Designing an antibody against a putative gamma-glutamylcyclotransferase

How does a protein grip a surface crowded with negative charge? This site on a putative gamma-glutamylcyclotransferase from the FCB group of bacteria mixes glutamates and aspartates with hydrophobic side chains and a few basic ones. Burying a carboxylate strips away its water, so a binder must offer polar partners in return while also fitting the greasy surfaces next door.

The target sequence is: MNFFAYGSLIFEEVMYAVTGRRFEHCEAILVGYSRYQVRNASYPGLIQQINGRIEGVLYKDLDTLSWRQLDRFEGEYYARTAVHVMIDWEETTEAETYVFRETHRSLLSDEPWDSERFRMEHLDAFLGRYPGFERIDSDSTQ

The starting antibody Fv, with its heavy and light variable domains, is: VH: EVQLQQSGAELVKPGASVKLSCTASGFTFTSNFFHWVKQRPEQGLEWIGRIDPYDGDIKYDPKFQGKATITADTSSNSAYLQLSSLTSEDTAVYYCSRYSIFKGLDYWGQGTLVTVSA VL: DIQMTQSPSSLSASLGGKVTITCKASQDIENWLAWYQHKPGKGPRLLIHYASNLQPGIPSRFSGSGSGRDYSFSISNLEPEDIATYYCLQASGGLTFGGGTKLEIK

Here is the predicted structure of the unmutated complex.
């Protein structure tokens, strides 16, 4: 099953730190959703929003272990959800992504999340908390 | 940096075939679709088709079905355009370009001139 | 198939002036429109994507606007380096270029 990344996992370094693997990937667009910064954090949460449009990365053909690592990394605030993403002007493909749970919606700010700001200001510090996939195997909810 | 390097100019006779290459660097070759675009002398840009190098999926503009064959080779990070049964109408500059679903055709090769002359 | 009508086909303007080029689509393309600069001997250069988003490194005197079927591209404070042919491209359904606008500066 393919994985649509819209937050920190857009960056291959983060994906590798979480899963210990590299995946084939491409650019993709998810419509009908928006992403907002989680309060007091550098990463976003995704919610349904009628006119929303999210630019992200589609990672292809994840194995069962990698899905377990992602589930542990995302943790209890997110639900793994089936979606369709655009990979071409006329085509969509199936993927799963992590949608922020309604029961935790108050943890989201009104500030749209920006991937380039994350890359410039937060990526190095974020990677410092995930020095390798061995850490993720023991405690993945950071 | 993203670069698309195209093969050199071709001078060919009517009825022959030619195969043009486009070699990518600065990004993962299989992560983007590759497009081919034709420009005849004193004419505008005309889309030929594209390939997804990940799975080999190809689409052509109907005008080029049977004329153009697009392929990709992941071992050489190269996309190819083969033109068959050449006529004077095939004399043009041919461009390869990388497709971004965010931005469209965001990086282009330098172009390859094909001249069909009796 | 989505048709793109680009106007004008050629244009002459003075240094420091402003020009506007338009593209009209045969149907709503939802801002899936890009603008390119093309100079002889070089590949086209992306200037603007998604109707109005300026590419990094492109001077702010280039701008794009529009929605639905009607899109505009402008260059202010024209410089000699702006001599080129300009194209729109729709990416909403297939890929269709406009016919191009040849810009000369006098």
């Amino acid at each position: 099953m393919n994985f649509f990344a819209y937050g920190s996992l857009i960056f291959e370094e983060v994906m590798y730190a979480v899963t210990g693997r590299r995946f084939e990937h491409c650019e993709a667009i998810l419509v009908g959703y928006s992403r907002y910064q989680v309060r007091n954090a550098s990463y976003p949460g995704l919610i349904q929003q009628i006119n929303g449009r999210i630019e992200g990365v589609l990672y292809k053909d994840l194995d069962t272990l990698s899905w377990r690592q992602l589930d542990r990394f995302e943790g209890e605030y997110y639900a793994r959800t089936a979606v369709h993403v655009m990979i071409d002007w006329e085509e969509t493909t199936e993927a799963e992504t992590y949608v922020f749970r309604e029961t935790h919606r108050s943890l989201l700010s009104d500030e749209p999340w920006d991937s380039e700001r994350f890359r410039m200001e937060h990526l190095d510090a974020f990677l410092g908390r995930y020095p390798g996939f061995e850490r993720i195997d023991s405690d993945s909810t950071q | 940096e993203v670069q698309l390097q195209q093969s050199g100019a071709e001078l060919v006779k009517p009825g022959a075939s030619v195969k043009l290459s486009c070699t990518a660097s600065g990004f993962t070759f299989t992560s983007n679709f590759f497009h081919w675009v034709k420009q005849r002398p004193e004419q505008g840009l005309e889309w030929i088709g594209r390939i997804d190098p990940y799975d080999g999926d190809i689409k052509y503009d109907p005008k080029f079905q049977g004329k153009a064959t697009i392929t990709a080779d992941t071992s050489s990070n190269s996309a190819y355009l083969q033109l068959s049964s050449l006529t004077s109408e095939d004399t043009a500059v041919y461009y390869c370009s990388r497709y971004s679903i965010f931005k469209g055709l965001d990086y282009w090769g330098q172009g390859t001139l094909v001249t069909v002359s009796a | 198939d989505i048709q793109m009508t680009q106007s004008p086909s050629s244009l002459s303007a003075s240094l420091g002036g402003k020009v506007t080029i338009t593209c009209k689509a045969s149907q709503d393309i939802e801002n899936w429109l890009a603008w390119y600069q093309h100079k002889p001997g070089k590949g086209p250069r992306l200037l603007i994507h998604y109707a109005s988003n300026l590419q990094p490194g492109i001077p702010s005197r280039f701008s794009g606007s529009g929605s639905g079927r009607d899109y505009s591209f402008s260059i202010s404070n024209l410089e000699p380096e702006d001599i080129a042919t300009y194209y729109c491209l729709q990416a909403s359904g297939g890929l269709t270029f406009g016919g191009g606008t040849k810009l000369e500066i006098k």

Residues are numbered sequentially along each chain, without an antibody numbering scheme. All structures and binding effects here come from a computer model's assessment of the interface, and none is measured. Each candidate is made from, and compared with, the best design so far, called the parent sequence.

At the outset, heavy CDR-H1 and CDR-H3 meet the target's stretch from Glu24 to Ile29. Target Trp89 lies against heavy His35, Trp47, Arg50 and Tyr99 and light Leu95, while heavy Arg50 and Lys59 form salt bridges with the acids on either side of it.

What does heavy p.Thr30Tyr do in CDR-H1? It is predicted to weaken binding greatly. Heavy Thr30 hydrogen-bonds to target Glu24, and with tyrosine the model cannot place the antibody reliably. Both side chains carry a hydroxyl, but tyrosine holds it much farther from the backbone, probably too far to serve the same partner. The edit is dropped.

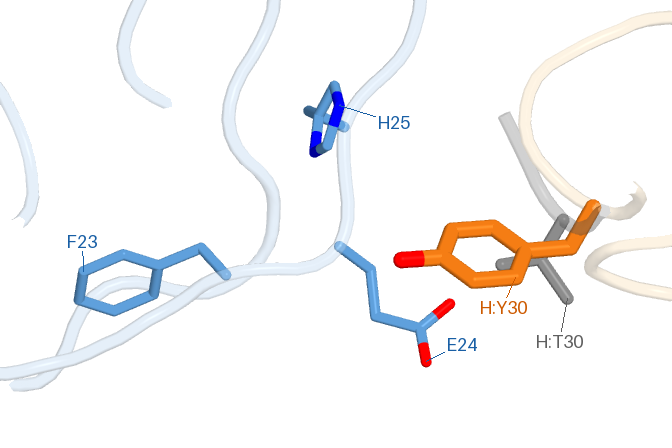
Heavy p.Thr30Tyr beside target Phe23, Glu24 and His25, with the old side chain gray, the new one orange and target residues blue. Throughout, dashed lines are the polar contacts of just the one model drawn; the text goes by what most predictions agree on, which may be fewer bonds.

How does heavy p.Asp57Ser + p.Tyr99Leu fare? Predicted affinity is essentially unchanged. In CDR-H2, serine removes a negative charge near target Glu91 but makes no stable contact. In CDR-H3, leucine keeps tyrosine's contact with target Trp89 and adds target Asp88. Light Trp32, Leu89 and Ala91 now also meet that tryptophan, while heavy His35 loses it. The edits may each matter little or may cancel out, and neither is kept.

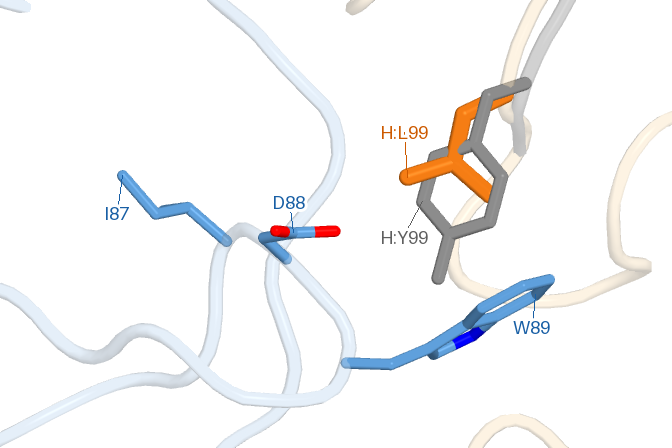
Heavy p.Tyr99Leu with target Ile87, Asp88 and Trp89.

What follows from heavy p.Asn32Tyr, in CDR-H1? This candidate is more likely to bind, by the model. The asparagine only grazes target Glu27, whereas tyrosine lies against it and forms a hydrogen bond. The longer side chain seems to close a gap, bringing both a packing surface and a donor to the acid. The edit enters the parent sequence.

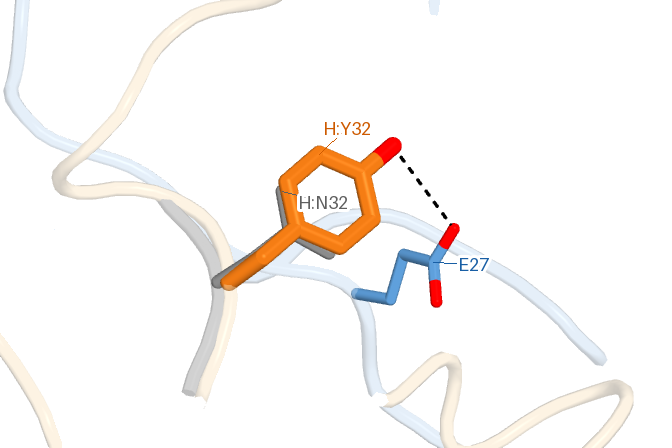
Heavy p.Asn32Tyr with target Glu27.

What happens with heavy p.Arg50Gln + p.Tyr54Leu + p.Phe102Trp? The predicted effect is strongly negative, and no dependable binding arrangement emerges. In the parent sequence, heavy Arg50 forms salt bridges with target Asp88 and Glu91, and heavy Tyr54 rests on target Glu24 and Lys60 while hydrogen-bonding to Asp61. Heavy Phe102, in CDR-H3, fits against target Glu27, Ile29, Glu55 and Gly56. Losing a charge, losing a phenol ring or adding bulk could each be responsible. All three edits are discarded.

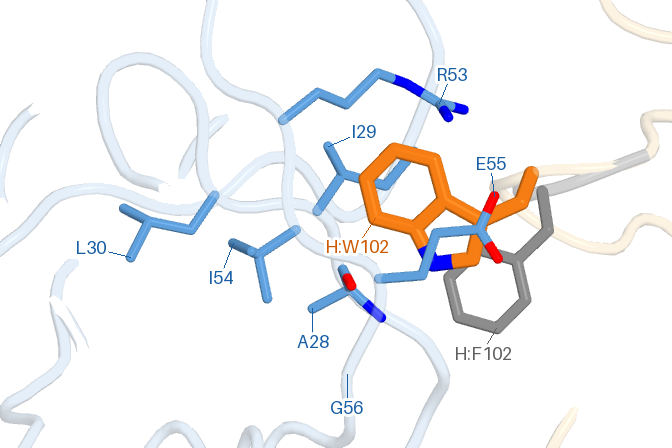
Heavy p.Phe102Trp, overlaid on the parent sequence's pose, near target Ile29, Arg53, Glu55 and Gly56.

And heavy p.Ser31Ile, in CDR-H1? Predicted affinity is much lower. Heavy Ser31 sits against target His25 and hydrogen-bonds to its backbone, and the isoleucine version has no trustworthy pose. A branched hydrocarbon cannot make that bond and may not fit so close to the target's main chain. Serine stays.

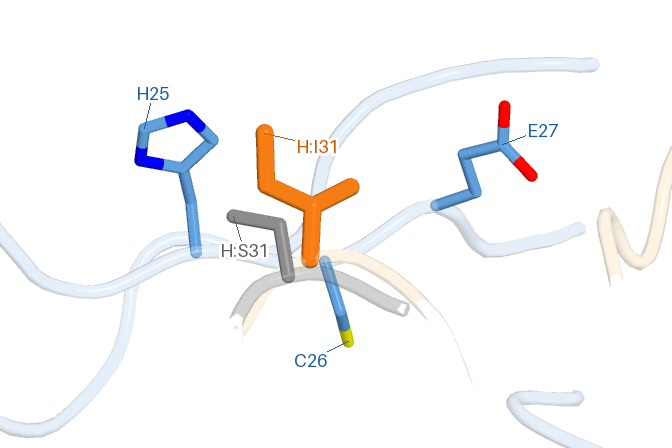
Heavy p.Ser31Ile with target His25, Cys26 and Glu27.

Does heavy p.His35Trp help or hurt? It is expected to hurt a great deal. In the current parent sequence this CDR-H1 histidine has no consistent target contact, while tryptophan reaches target Trp89. That added contact does not explain the loss. Perhaps the larger ring crowds the neighbours that cradle the target's tryptophan. Histidine is retained.

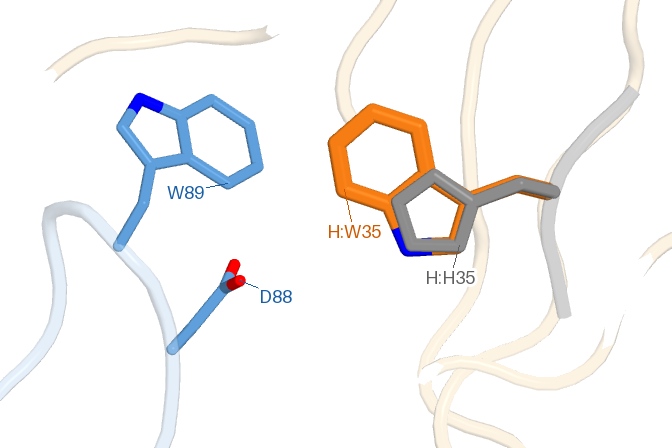
Heavy p.His35Trp with target Asp88 and Trp89.

What comes of heavy p.Ser31Asp + light p.Tyr50Arg? By the model, the candidate is far less likely to bind, and its placement becomes uncertain. Aspartate replaces the hydroxyl that bonds to the backbone of target His25, and brings negative charge to an acidic region. In CDR-L2, arginine replaces a ring lying against target Arg53 with a like charge. Either could be costly, so neither can be singled out, and neither is kept.

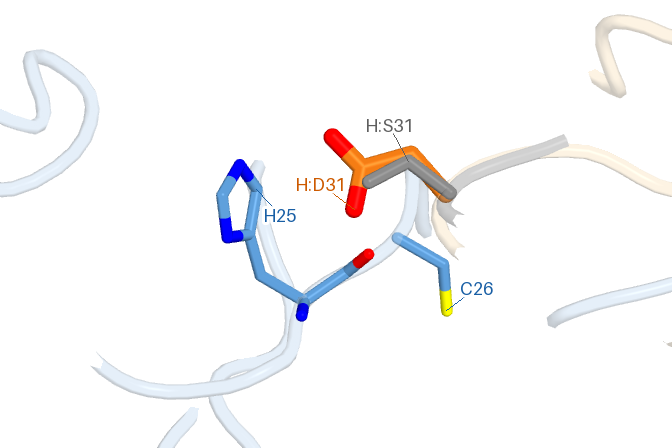
Heavy p.Ser31Asp with target His25 and Cys26.

Where does heavy p.Phe102Glu + light p.Gly93Arg lead? Predicted affinity falls sharply, and the model settles on no convincing complex. Glutamate trades the ring that covers target Ile29 and Gly56 for an acid near target Glu27 and Glu55, where repulsion is plausible. Light Gly93, in CDR-L3, only skims target Trp89 and Glu90, and what arginine alone would do there remains unknown. The parent sequence stands.

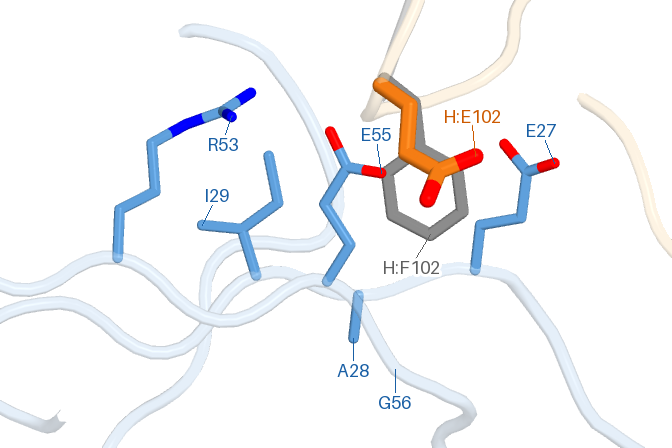
Heavy p.Phe102Glu, overlaid on the parent sequence's pose, near target Glu27, Ile29, Glu55 and Gly56.

What about light p.Ala91Trp + p.Gly93Lys, both in CDR-L3? The pair is predicted to strengthen binding. Tryptophan, like the alanine before it, just brushes target Trp89, but lysine now lies against target Glu90. Its positive charge may suit that acidic loop, although no salt bridge appears. Elsewhere, heavy Tyr99 gains a hydrogen bond to target Asp88 and heavy Tyr54 loses its bond to target Asp61. The credit belongs to the pair, and both edits are carried forward.

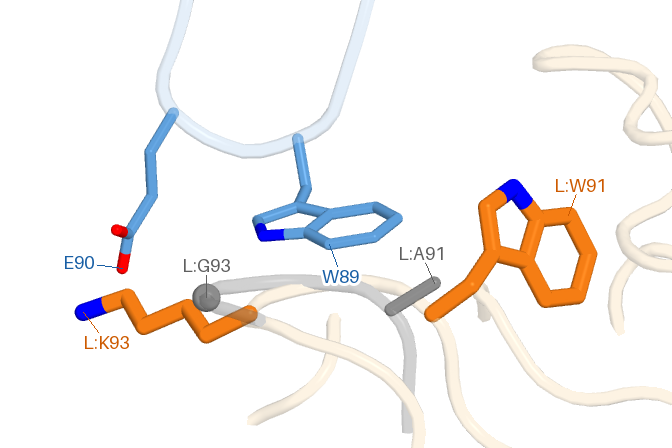
Light p.Ala91Trp + p.Gly93Lys with target Trp89 and Glu90.

How does the model judge heavy p.Tyr54Ile, in CDR-H2? The predicted effect is negative. Tyrosine lies against target Glu24 and Lys60, and isoleucine hardly reaches either. A broad ring probably covers the hydrocarbon stems of these charged residues better than a short branched chain can. Tyrosine remains.

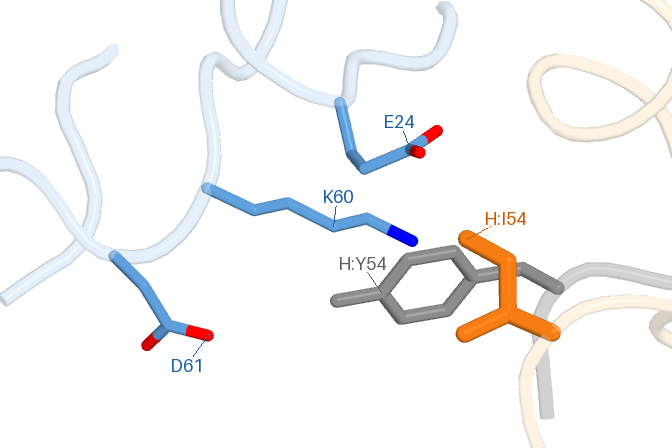
Heavy p.Tyr54Ile with target Glu24, Lys60 and Asp61.

What is the effect of light p.Trp32Tyr, in CDR-L1? Predicted affinity is higher. Tryptophan touches target Ile29 and Met86. Tyrosine keeps the first and gives up the second, but also lies against target Arg53 and hydrogen-bonds to it. A phenol seems well suited to this border between hydrophobic and charged surface, and the edit joins the parent sequence.

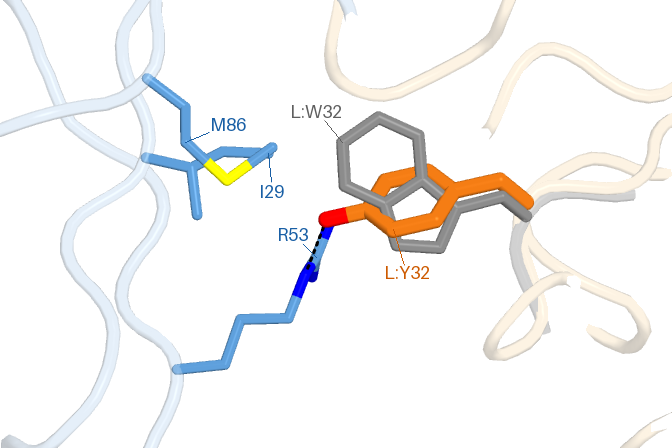
Light p.Trp32Tyr with target Ile29, Arg53 and Met86.

What does heavy p.Phe102Tyr bring to CDR-H3? It is predicted to weaken binding severely. Phenylalanine's fit against target Glu27, Ile29, Glu55 and Gly56 gives way to a complex the model cannot position with confidence. Only a hydroxyl is added, which suggests that the ring's tip has no spare room or no partner for a polar group. The edit is set aside.

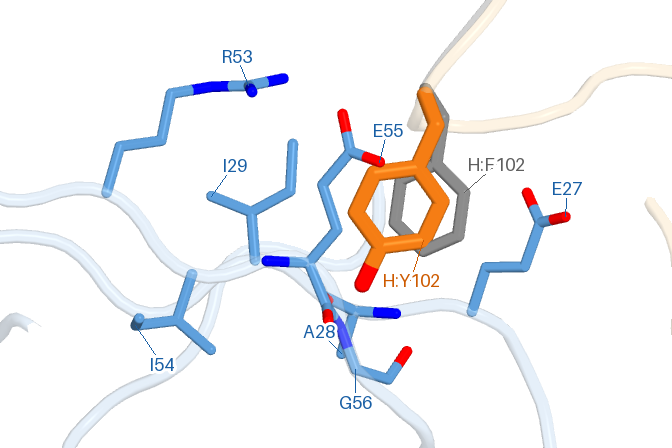
Heavy p.Phe102Tyr, overlaid on the parent sequence's pose, near target Glu27, Ile29, Glu55 and Gly56.

And heavy p.Phe102Ser at the same position? Predicted affinity is lower, though the drop is smaller than with tyrosine. Serine hydrogen-bonds to target Glu27 and touches Glu55, but abandons Ile29 and Gly56. Heavy Ile101 gains contact with target Ala28 yet loses its backbone bond to target Glu27, and light Tyr32 loses target Ile29. A small polar residue apparently fits here but cannot replace the ring's packing. Phenylalanine stays.

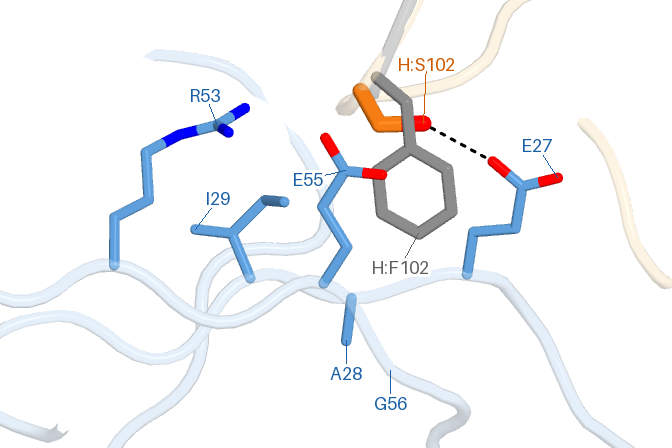
Heavy p.Phe102Ser with target Glu27, Ile29, Glu55 and Gly56.

How does heavy p.Phe34Tyr + p.Asp52Asn + p.Tyr99Phe turn out? The combination is expected to help. Heavy positions 34 and 52 have no persistent target contact before or after. Heavy Phe99 keeps target Trp89 but loses tyrosine's packing and hydrogen bond with target Asp88, while light Tyr32 picks up target Met86. These contacts do not clearly account for the gain. Removing a negative charge near an acidic target may contribute, but no edit is tested alone. All three are kept.

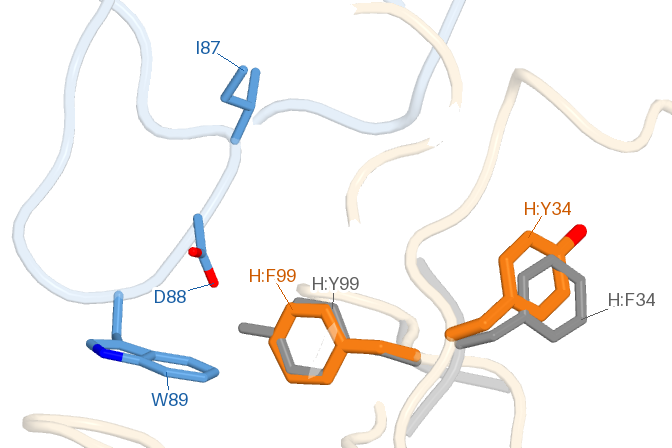
Heavy p.Phe34Tyr + p.Tyr99Phe with target Ile87, Asp88 and Trp89.

That candidate is the best overall, with a confidently modelled interface and much higher predicted affinity than the start. It carries heavy p.Asn32Tyr + p.Phe34Tyr + p.Asp52Asn + p.Tyr99Phe and light p.Trp32Tyr + p.Ala91Trp + p.Gly93Lys.

Its sequence is: VH: EVQLQQSGAELVKPGASVKLSCTASGFTFTSYFYHWVKQRPEQGLEWIGRINPYDGDIKYDPKFQGKATITADTSSNSAYLQLSSLTSEDTAVYYCSRFSIFKGLDYWGQGTLVTVSA VL: DIQMTQSPSSLSASLGGKVTITCKASQDIENYLAWYQHKPGKGPRLLIHYASNLQPGIPSRFSGSGSGRDYSFSISNLEPEDIATYYCLQWSKGLTFGGGTKLEIK

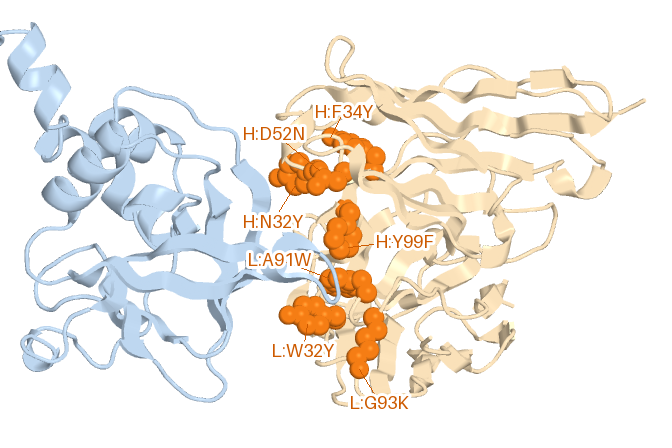
The final complex, with the target pale blue, the antibody pale orange and side chains that differ from the start as orange spheres.

So what does this target want? Along its stretch from Glu24 to Ile29, the predictions favor small hydroxyl residues at heavy 30 and 31, tyrosine at heavy 32 and phenylalanine at heavy 102, with heavy Ser100 and the backbone of heavy Ile101 bonding to target Glu27. They favor tyrosine at heavy 54, over target Glu24 and Lys60, and at light 32, where light Tyr50 joins it against target Arg53. In the best model, target Trp89 is cradled by heavy His35, Trp47 and Phe99 and light Leu95. The acids around it meet heavy Arg50 and Lys59 and light Lys93, although none of those charges is tested alone.

The predictions disfavor bulk at heavy 30, 31 and 35, loss of the ring at heavy 54, and either a hydroxyl or a much smaller side chain at heavy 102. Less certainly, they warn against placing new charges beside like charges on the target. An added contact is no guarantee of a gain: the model prefers rings and polar groups that reach their partners while leaving the existing fit intact.